The binder covers a mostly helical, largely hydrophobic face of a Cro/C1-type HTH DNA-binding domain-containing protein from Prolixibacteraceae. Acidic residues line one edge of this face, and loops border it. No experimental measurements enter this account; all structures and effects on binding are computational predictions.

Target sequence: MKQIWTMKEAENWREIQRDLPAVIKLSNKPQSEICRRSGISSSHFNHILKTPSRMKPKHFVAIFRAIVEVDNFERVKQQSDG

Starting binder, an 81-residue minibinder: MKIKYQFIVERDGEYFNVEIKKSNGKVIKITRVKSVEEFEKELEKENLSPKELRLIKFLAKRLIKFAEFLGFVKIEFRVEQ

This is the structural model for those sequences.
Amino acid sequence: MKQIWTMKEAENWREIQRDLPAVIKLSNKPQSEICRRSGISSSHFNHILKTPSRMKPKHFVAIFRAIVEVDNFERVKQQSDG
Amino acid sequence: MKIKYQFIVERDGEYFNVEIKKSNGKVIKITRVKSVEEFEKELEKENLSPKELRLIKFLAKRLIKFAEFLGFVKIEFRVEQ
Repeated sequence: MKQIWTMKEAENWREIQRDLPAVIKLSNKPQSEICRRSGISSSHFNHILKTPSRMKPKHFVAIFRAIVEVDNFERVKQQSDG
Repeated sequence: MKIKYQFIVERDGEYFNVEIKKSNGKVIKITRVKSVEEFEKELEKENLSPKELRLIKFLAKRLIKFAEFLGFVKIEFRVEQ
């Protein structure tokens, strides 16, 4: 049975799982805000932080969207056109 | 709340463009890199302190990989104090 991911993709996913808690901490966003934006319950979010290897990609998508500030296709308007 | 760094990571096909704005107004633009290793080589030209270099390397690497994994075209991440 084939995995849907390549070996490289699987390794990248493991690194994401390992590293996401540190990135969350650096965002300095309250857990309540991350949970509200991501739609993940506080208890599930805590479980993911305690055991990141059990996080599914859909949880990662929701959490990462909650801690980054840009939408998909637009430039940040406040930068000069230099 | 004070923003110490603003990271903008943009994917352009096989390339990444990374812009880092510091609170002192300095802007680091590193464009058309194909890998984290290439980005790190260019970043070392900026004469950053060891502490600052380590933080920027840590974050930029993860932001690049996260955006790549998710297929996001452009993200902004703010490090606040």

The binder's second helix lies across target Ile16, Val23, Leu26, Phe60 and Phe64, while its fourth strand runs beside the target loop containing Glu69. Each mutant is compared with the parent, meaning the best design so far.

Mutant 1, R62E with F69Y, is predicted to impair binding. Binder Arg62 forms a salt bridge with target Asp19, whereas glutamate sets like charges together. Binder Phe69 packs against target Trp5, Trp13, Ile16 and Phe60, but the more polar tyrosine only grazes Pro57. Binder Phe66 also loses part of its packing. Either replacement could be responsible.

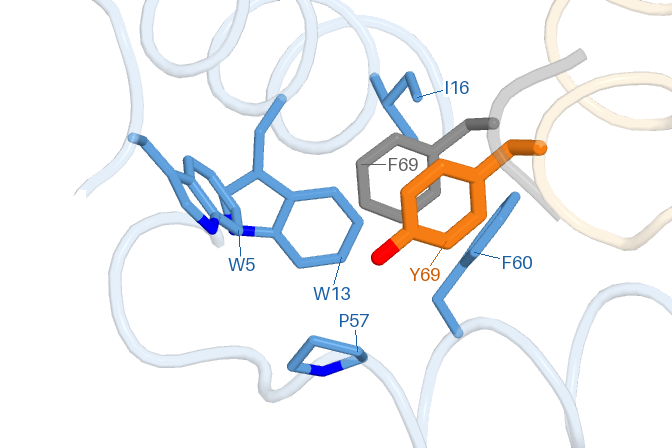
F69Y with target Trp5, Trp13, Ile16, Pro57 and Phe60; close-ups show the old side chain in gray, the new one in orange and target residues in blue. In every panel, a dashed line is a polar contact in that particular model; the discussion ignores those that don't recur across predictions.

Mutant 2, R62D with F72M, is predicted to be neutral. The bridge from position 62 is again lost, but binder Lys61 now pairs with target Asp19, which may compensate. Met72 keeps the contact with target Phe64 and exchanges Arg65 for Phe73. The parent is retained.

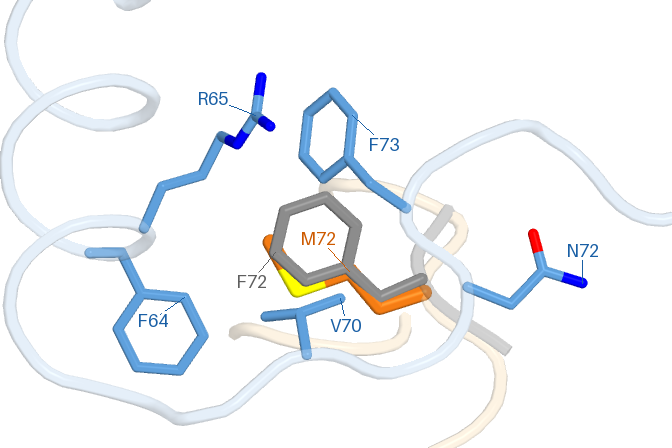
F72M with target Phe64, Arg65, Val70, Asn72 and Phe73.

Mutant 3, F66M with L70V, is computed to be strongly unfavorable, and no reliable complex emerges. In the parent, binder Phe66 sits centrally among target Ile16, Asp19, Leu20, Val23, Phe60 and Phe64, and Leu70 meets Phe60, Val61 and Phe64. Methionine may fill the ring's space poorly, and β-branched valine is less suited to a helix.

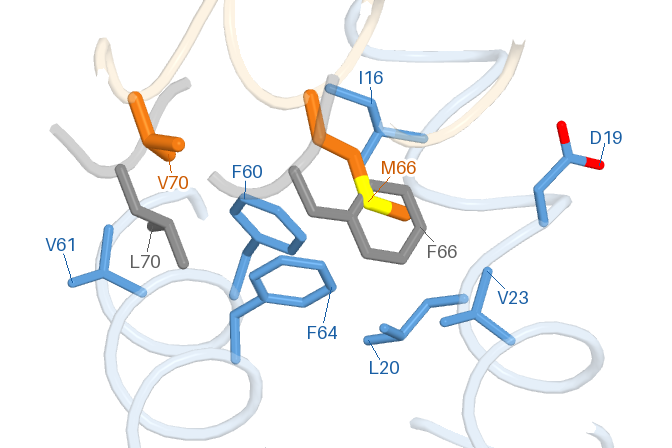
F66M and L70V with target Ile16, Asp19, Leu20, Val23, Phe60, Val61 and Phe64.

For mutant 4, V73Y with E80S, predicted affinity is essentially unchanged. Binder position 73 trades target Phe73 for Arg75. Ser80 packs against target Asn28 and makes a backbone hydrogen bond to it, where glutamate hardly made contact. These peripheral changes bring no net gain, and neither is kept.

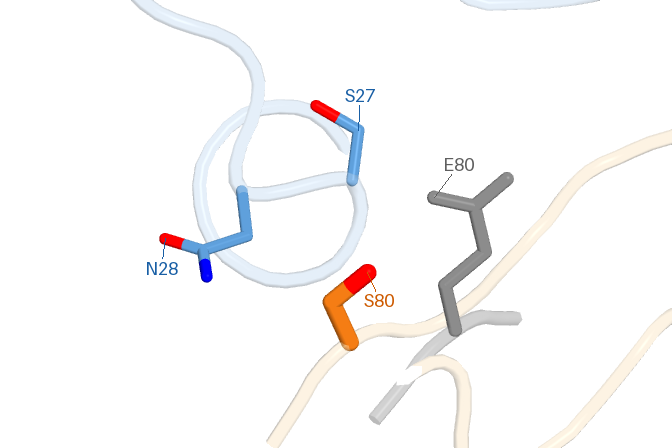
E80S with target Ser27 and Asn28.

Mutant 5, V36E with L70A, is predicted to improve binding greatly. Binder position 36, in the first helix, has no persistent target contact before or after. Ala70 only brushes target Phe60, Val61 and Phe64, on which leucine packed, while binder Phe69 gains Pro57 and Phe72 gains Val61. The small, helix-favoring alanine may let the neighboring rings settle more closely, although an indirect contribution from Glu36 cannot be excluded. This mutant becomes the parent.

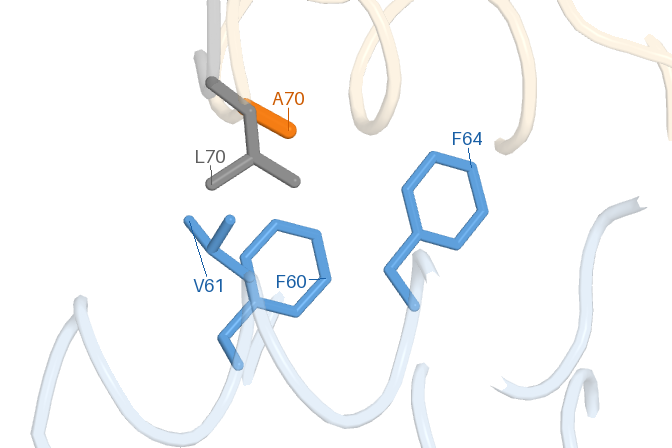
L70A with target Phe60, Val61 and Phe64.

Mutant 6, L59M with R78P, is predicted to be severely deleterious, leaving the binder's placement uncertain. In the parent, binder Leu59 packs on target Leu26, and Arg78 lies loosely beside Leu26, Ser27 and Glu69. Proline lacks a backbone NH and could distort the fourth strand.

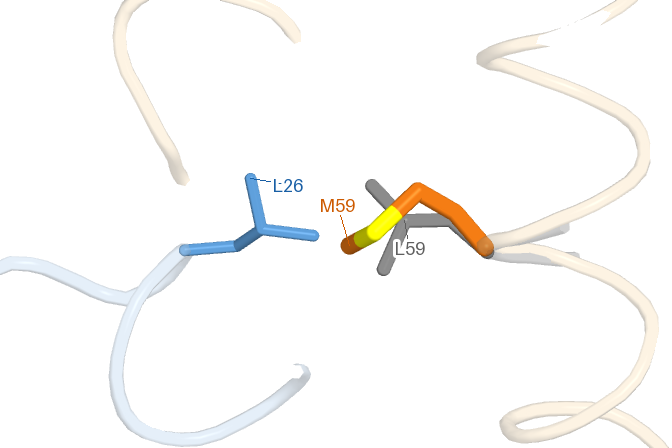
L59M, laid onto the parent's pose, with target Leu26.

Mutant 7, A67Y with I75W, has a much lower predicted affinity and no dependable docked structure. The parent's Ala67 just reaches target Phe64, and its Ile75 packs against Phe64 and Val68. Large aromatic side chains at both positions probably overcrowd this region or the binder's own core.

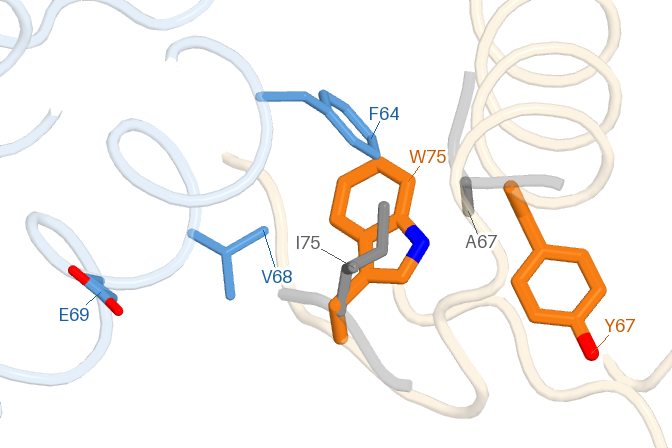
I75W and A67Y with target Phe64, Val68 and Glu69.

Mutant 8, L59M with E80Q, is predicted to be neutral. Binder Met59 keeps target Leu26 and adds Val23, while Gln80, like the glutamate, only skims Leu26 and Asn28. The tolerance of methionine here points to proline as the likely problem in mutant 6. The parent stays the same.

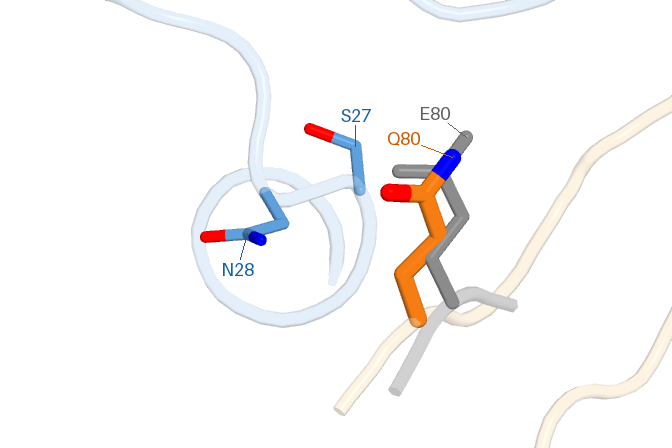
E80Q with target Ser27 and Asn28.

Mutant 9, F69Q with V79L, is computed to be highly unfavorable, with no well-defined binding mode. The parent's Phe69 rests on target Trp13, Ile16, Pro57 and Phe60, whereas Val79 scarcely reaches Leu26. Putting a polar amide in that hydrophobic patch is the likelier cause, though it is not tested alone.

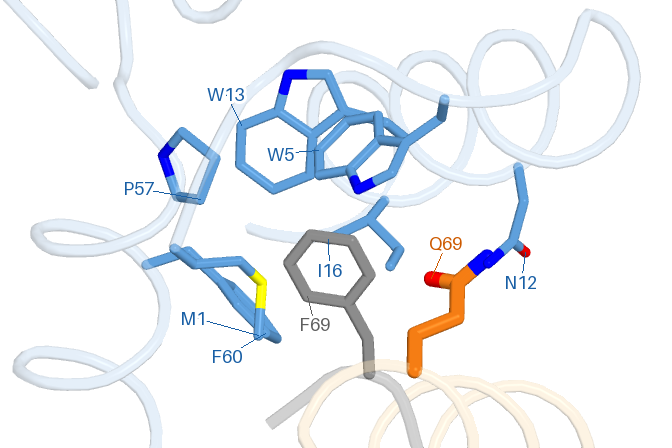
F69Q, laid onto the parent's pose, with target Met1, Trp5, Asn12, Trp13, Ile16, Pro57 and Phe60.

Mutant 10, K65F with F69L, is predicted to impair binding severely, and its position on the target is unresolved. Binder Lys65 normally forms a salt bridge with target Glu15 and packs on Ile16; phenylalanine cannot supply the charge. Leu69 remains hydrophobic but lacks the flat ring that may suit target Trp13 and Phe60.

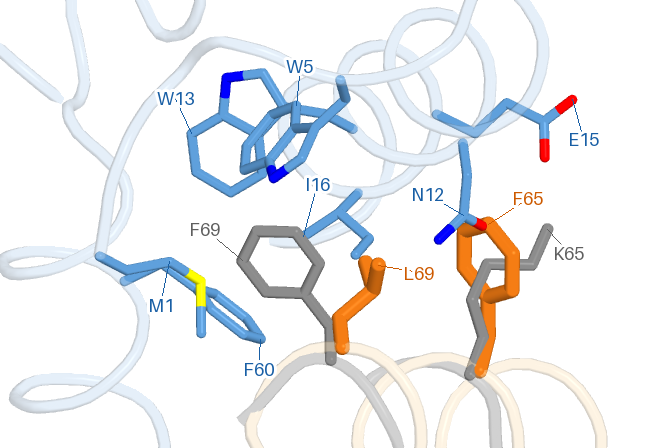
F69L and K65F, laid onto the parent's pose, with target Met1, Trp5, Asn12, Trp13, Glu15, Ile16 and Phe60.

Mutant 11, R62Y with F77Q, is predicted to be strongly deleterious and yields no credible complex. Tyrosine cannot reproduce the ionic pairing with target Asp19. Glutamine replaces a binder ring that packs against target Val23, Leu26, Ser27, Ile67 and Val68. Because mutant 2 tolerates the loss of Arg62, removal of Phe77 is the stronger suspect.

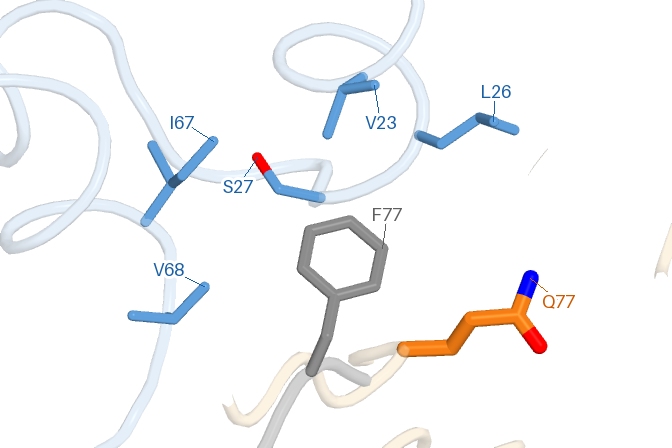
F77Q, laid onto the parent's pose, with target Val23, Leu26, Ser27, Ile67 and Val68.

Mutant 12, E76K with E80Q, is predicted to be beneficial. Binder Lys76 preserves the main-chain hydrogen bond with target Glu69 and now packs against it, placing a positive charge where a negative one stood. Gln80 makes backbone hydrogen bonds with target Ser27 and Asn28 and packs on Asn28 and Lys29. Binder Arg78 and Gln81 gain backbone hydrogen bonds to Lys29 and Asn28, respectively, although Phe72 loses Val61. Since E80Q brought no gain alongside L59M, the benefit may depend on Lys76 or on the combination. Both replacements pass into the new parent.

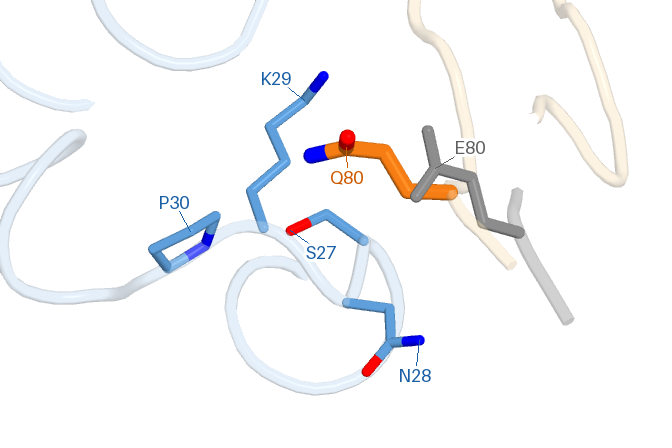
E80Q with target Ser27, Asn28, Lys29 and Pro30.

Mutant 13, L59T with F69W, is computed to be unfavorable. The shorter Thr59 keeps target Leu26 but loses Val23. Trp69 retains most of the phenylalanine's contacts, though not Trp5. Binder Leu55 leaves Leu26, and the hydrogen bonds from binder Arg78 to Lys29 and Gln80 to Ser27 disappear, suggesting that altered helix packing spreads to the strand.

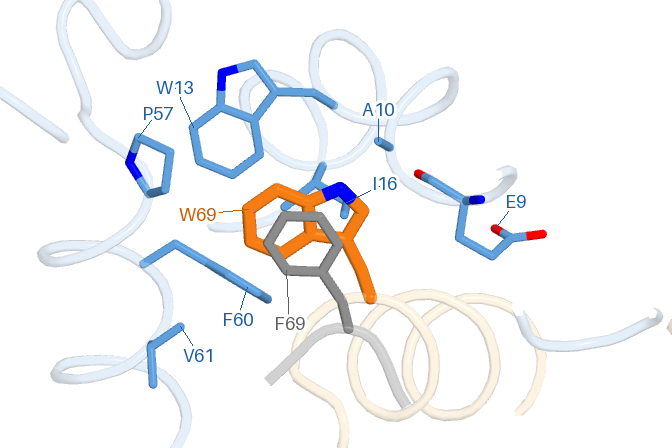
F69W with target Glu9, Ala10, Trp13, Ile16, Pro57, Phe60 and Val61.

With mutant 14, A67L and F77I, predicted affinity is far lower, and the binder cannot be placed with confidence. Leucine adds bulk at binder position 67, near target Phe64, as tyrosine did in mutant 7. Isoleucine may be unable to span target Val23, Ser27, Ile67 and Val68 as the parent's Phe77 does. The two effects cannot be separated.

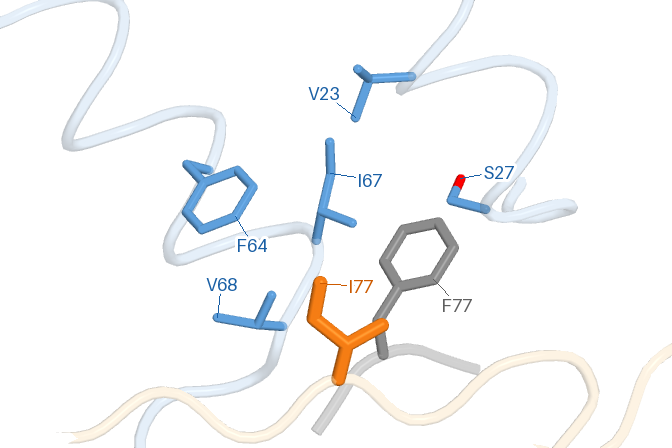
F77I with target Val23, Ser27, Phe64, Ile67 and Val68.

Mutant 15, L55A with R62K, is predicted to impair binding markedly. Binder Lys62 keeps the salt bridge with target Asp19 and the packing on Val23, but lies near the like-charged Arg18. Ala55 no longer reaches target Leu26, and binder Arg78 and Gln80 lose their hydrogen bonds to Lys29 and Ser27. Uncovering Leu26 may loosen this end of the interface, though the contacts do not fully explain the size of the effect.

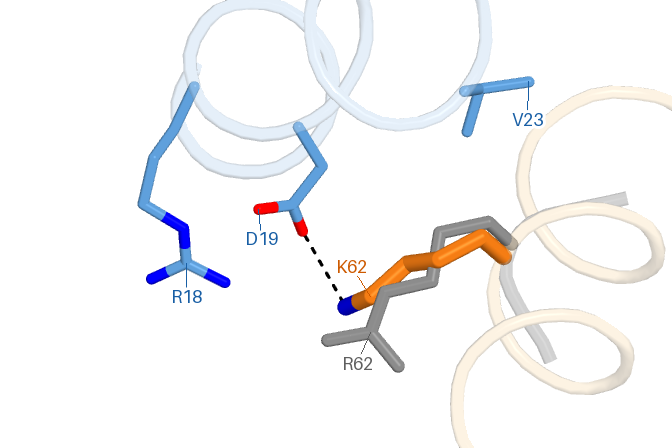
R62K with target Arg18, Asp19 and Val23.

Mutant 16, K65Q with K74R, is predicted to be deleterious. Binder Gln65 exchanges the salt bridge with target Glu15 for hydrogen bonds to Asn12 and Glu15. Arg74 gains a main-chain hydrogen bond with target Asp71 and a salt bridge with Glu74. These additions apparently fail to offset the lost Glu15 bridge and the loss, once more, of the strand's bonds to Lys29 and Ser27.

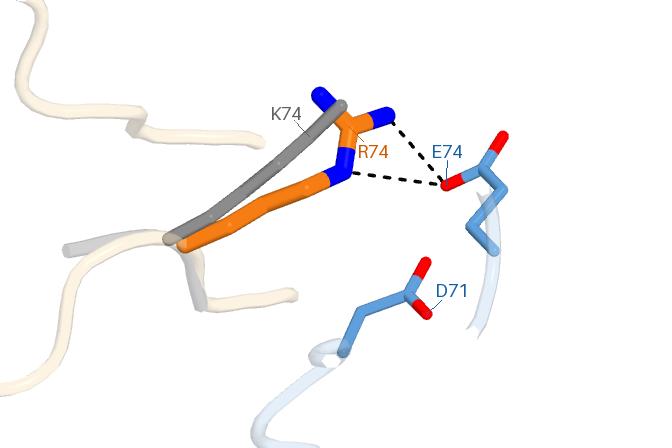
K74R with target Asp71 and Glu74.

The best design overall is mutant 12, which carries V36E, L70A, E76K and E80Q. Its interface is modelled with confidence, and its predicted affinity is much higher than that of the starting binder.

Final sequence: MKIKYQFIVERDGEYFNVEIKKSNGKVIKITRVKSEEEFEKELEKENLSPKELRLIKFLAKRLIKFAEFAGFVKIKFRVQQ

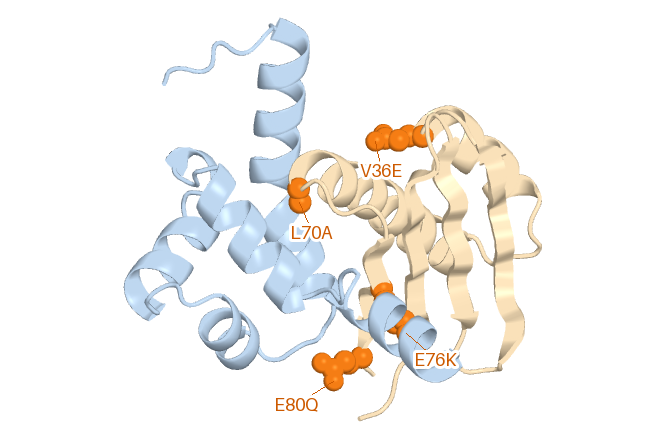
The whole final complex, with the target in pale blue, the binder in pale orange and side chains that differ from the start as orange spheres.

For this target, the predictions favor phenylalanine at binder positions 66, 69 and 77, covering the hydrophobic surface from target Trp13 and Ile16 through Phe60 and Phe64 to Val23 and Val68. They favor alanine at 67 and 70, and substantial aliphatic side chains at 55, 59 and 75, with leucine or methionine acceptable at 59. At the acidic edge, the preferred design sets binder Arg62 against target Asp19 and Lys65 against Glu15, although a neighboring lysine may stand in for the arginine. The fourth strand fares best with Lys76 beside target Glu69, and with Arg78, Gln80 and Gln81 hydrogen bonding to target Ser27, Asn28 and Lys29. Changes to avoid are substitutions of the central phenylalanines, added bulk at 67 or 75, shortened side chains over target Leu26 and proline in the strand. Because all replacements are tested in pairs, these preferences for individual positions remain inferences.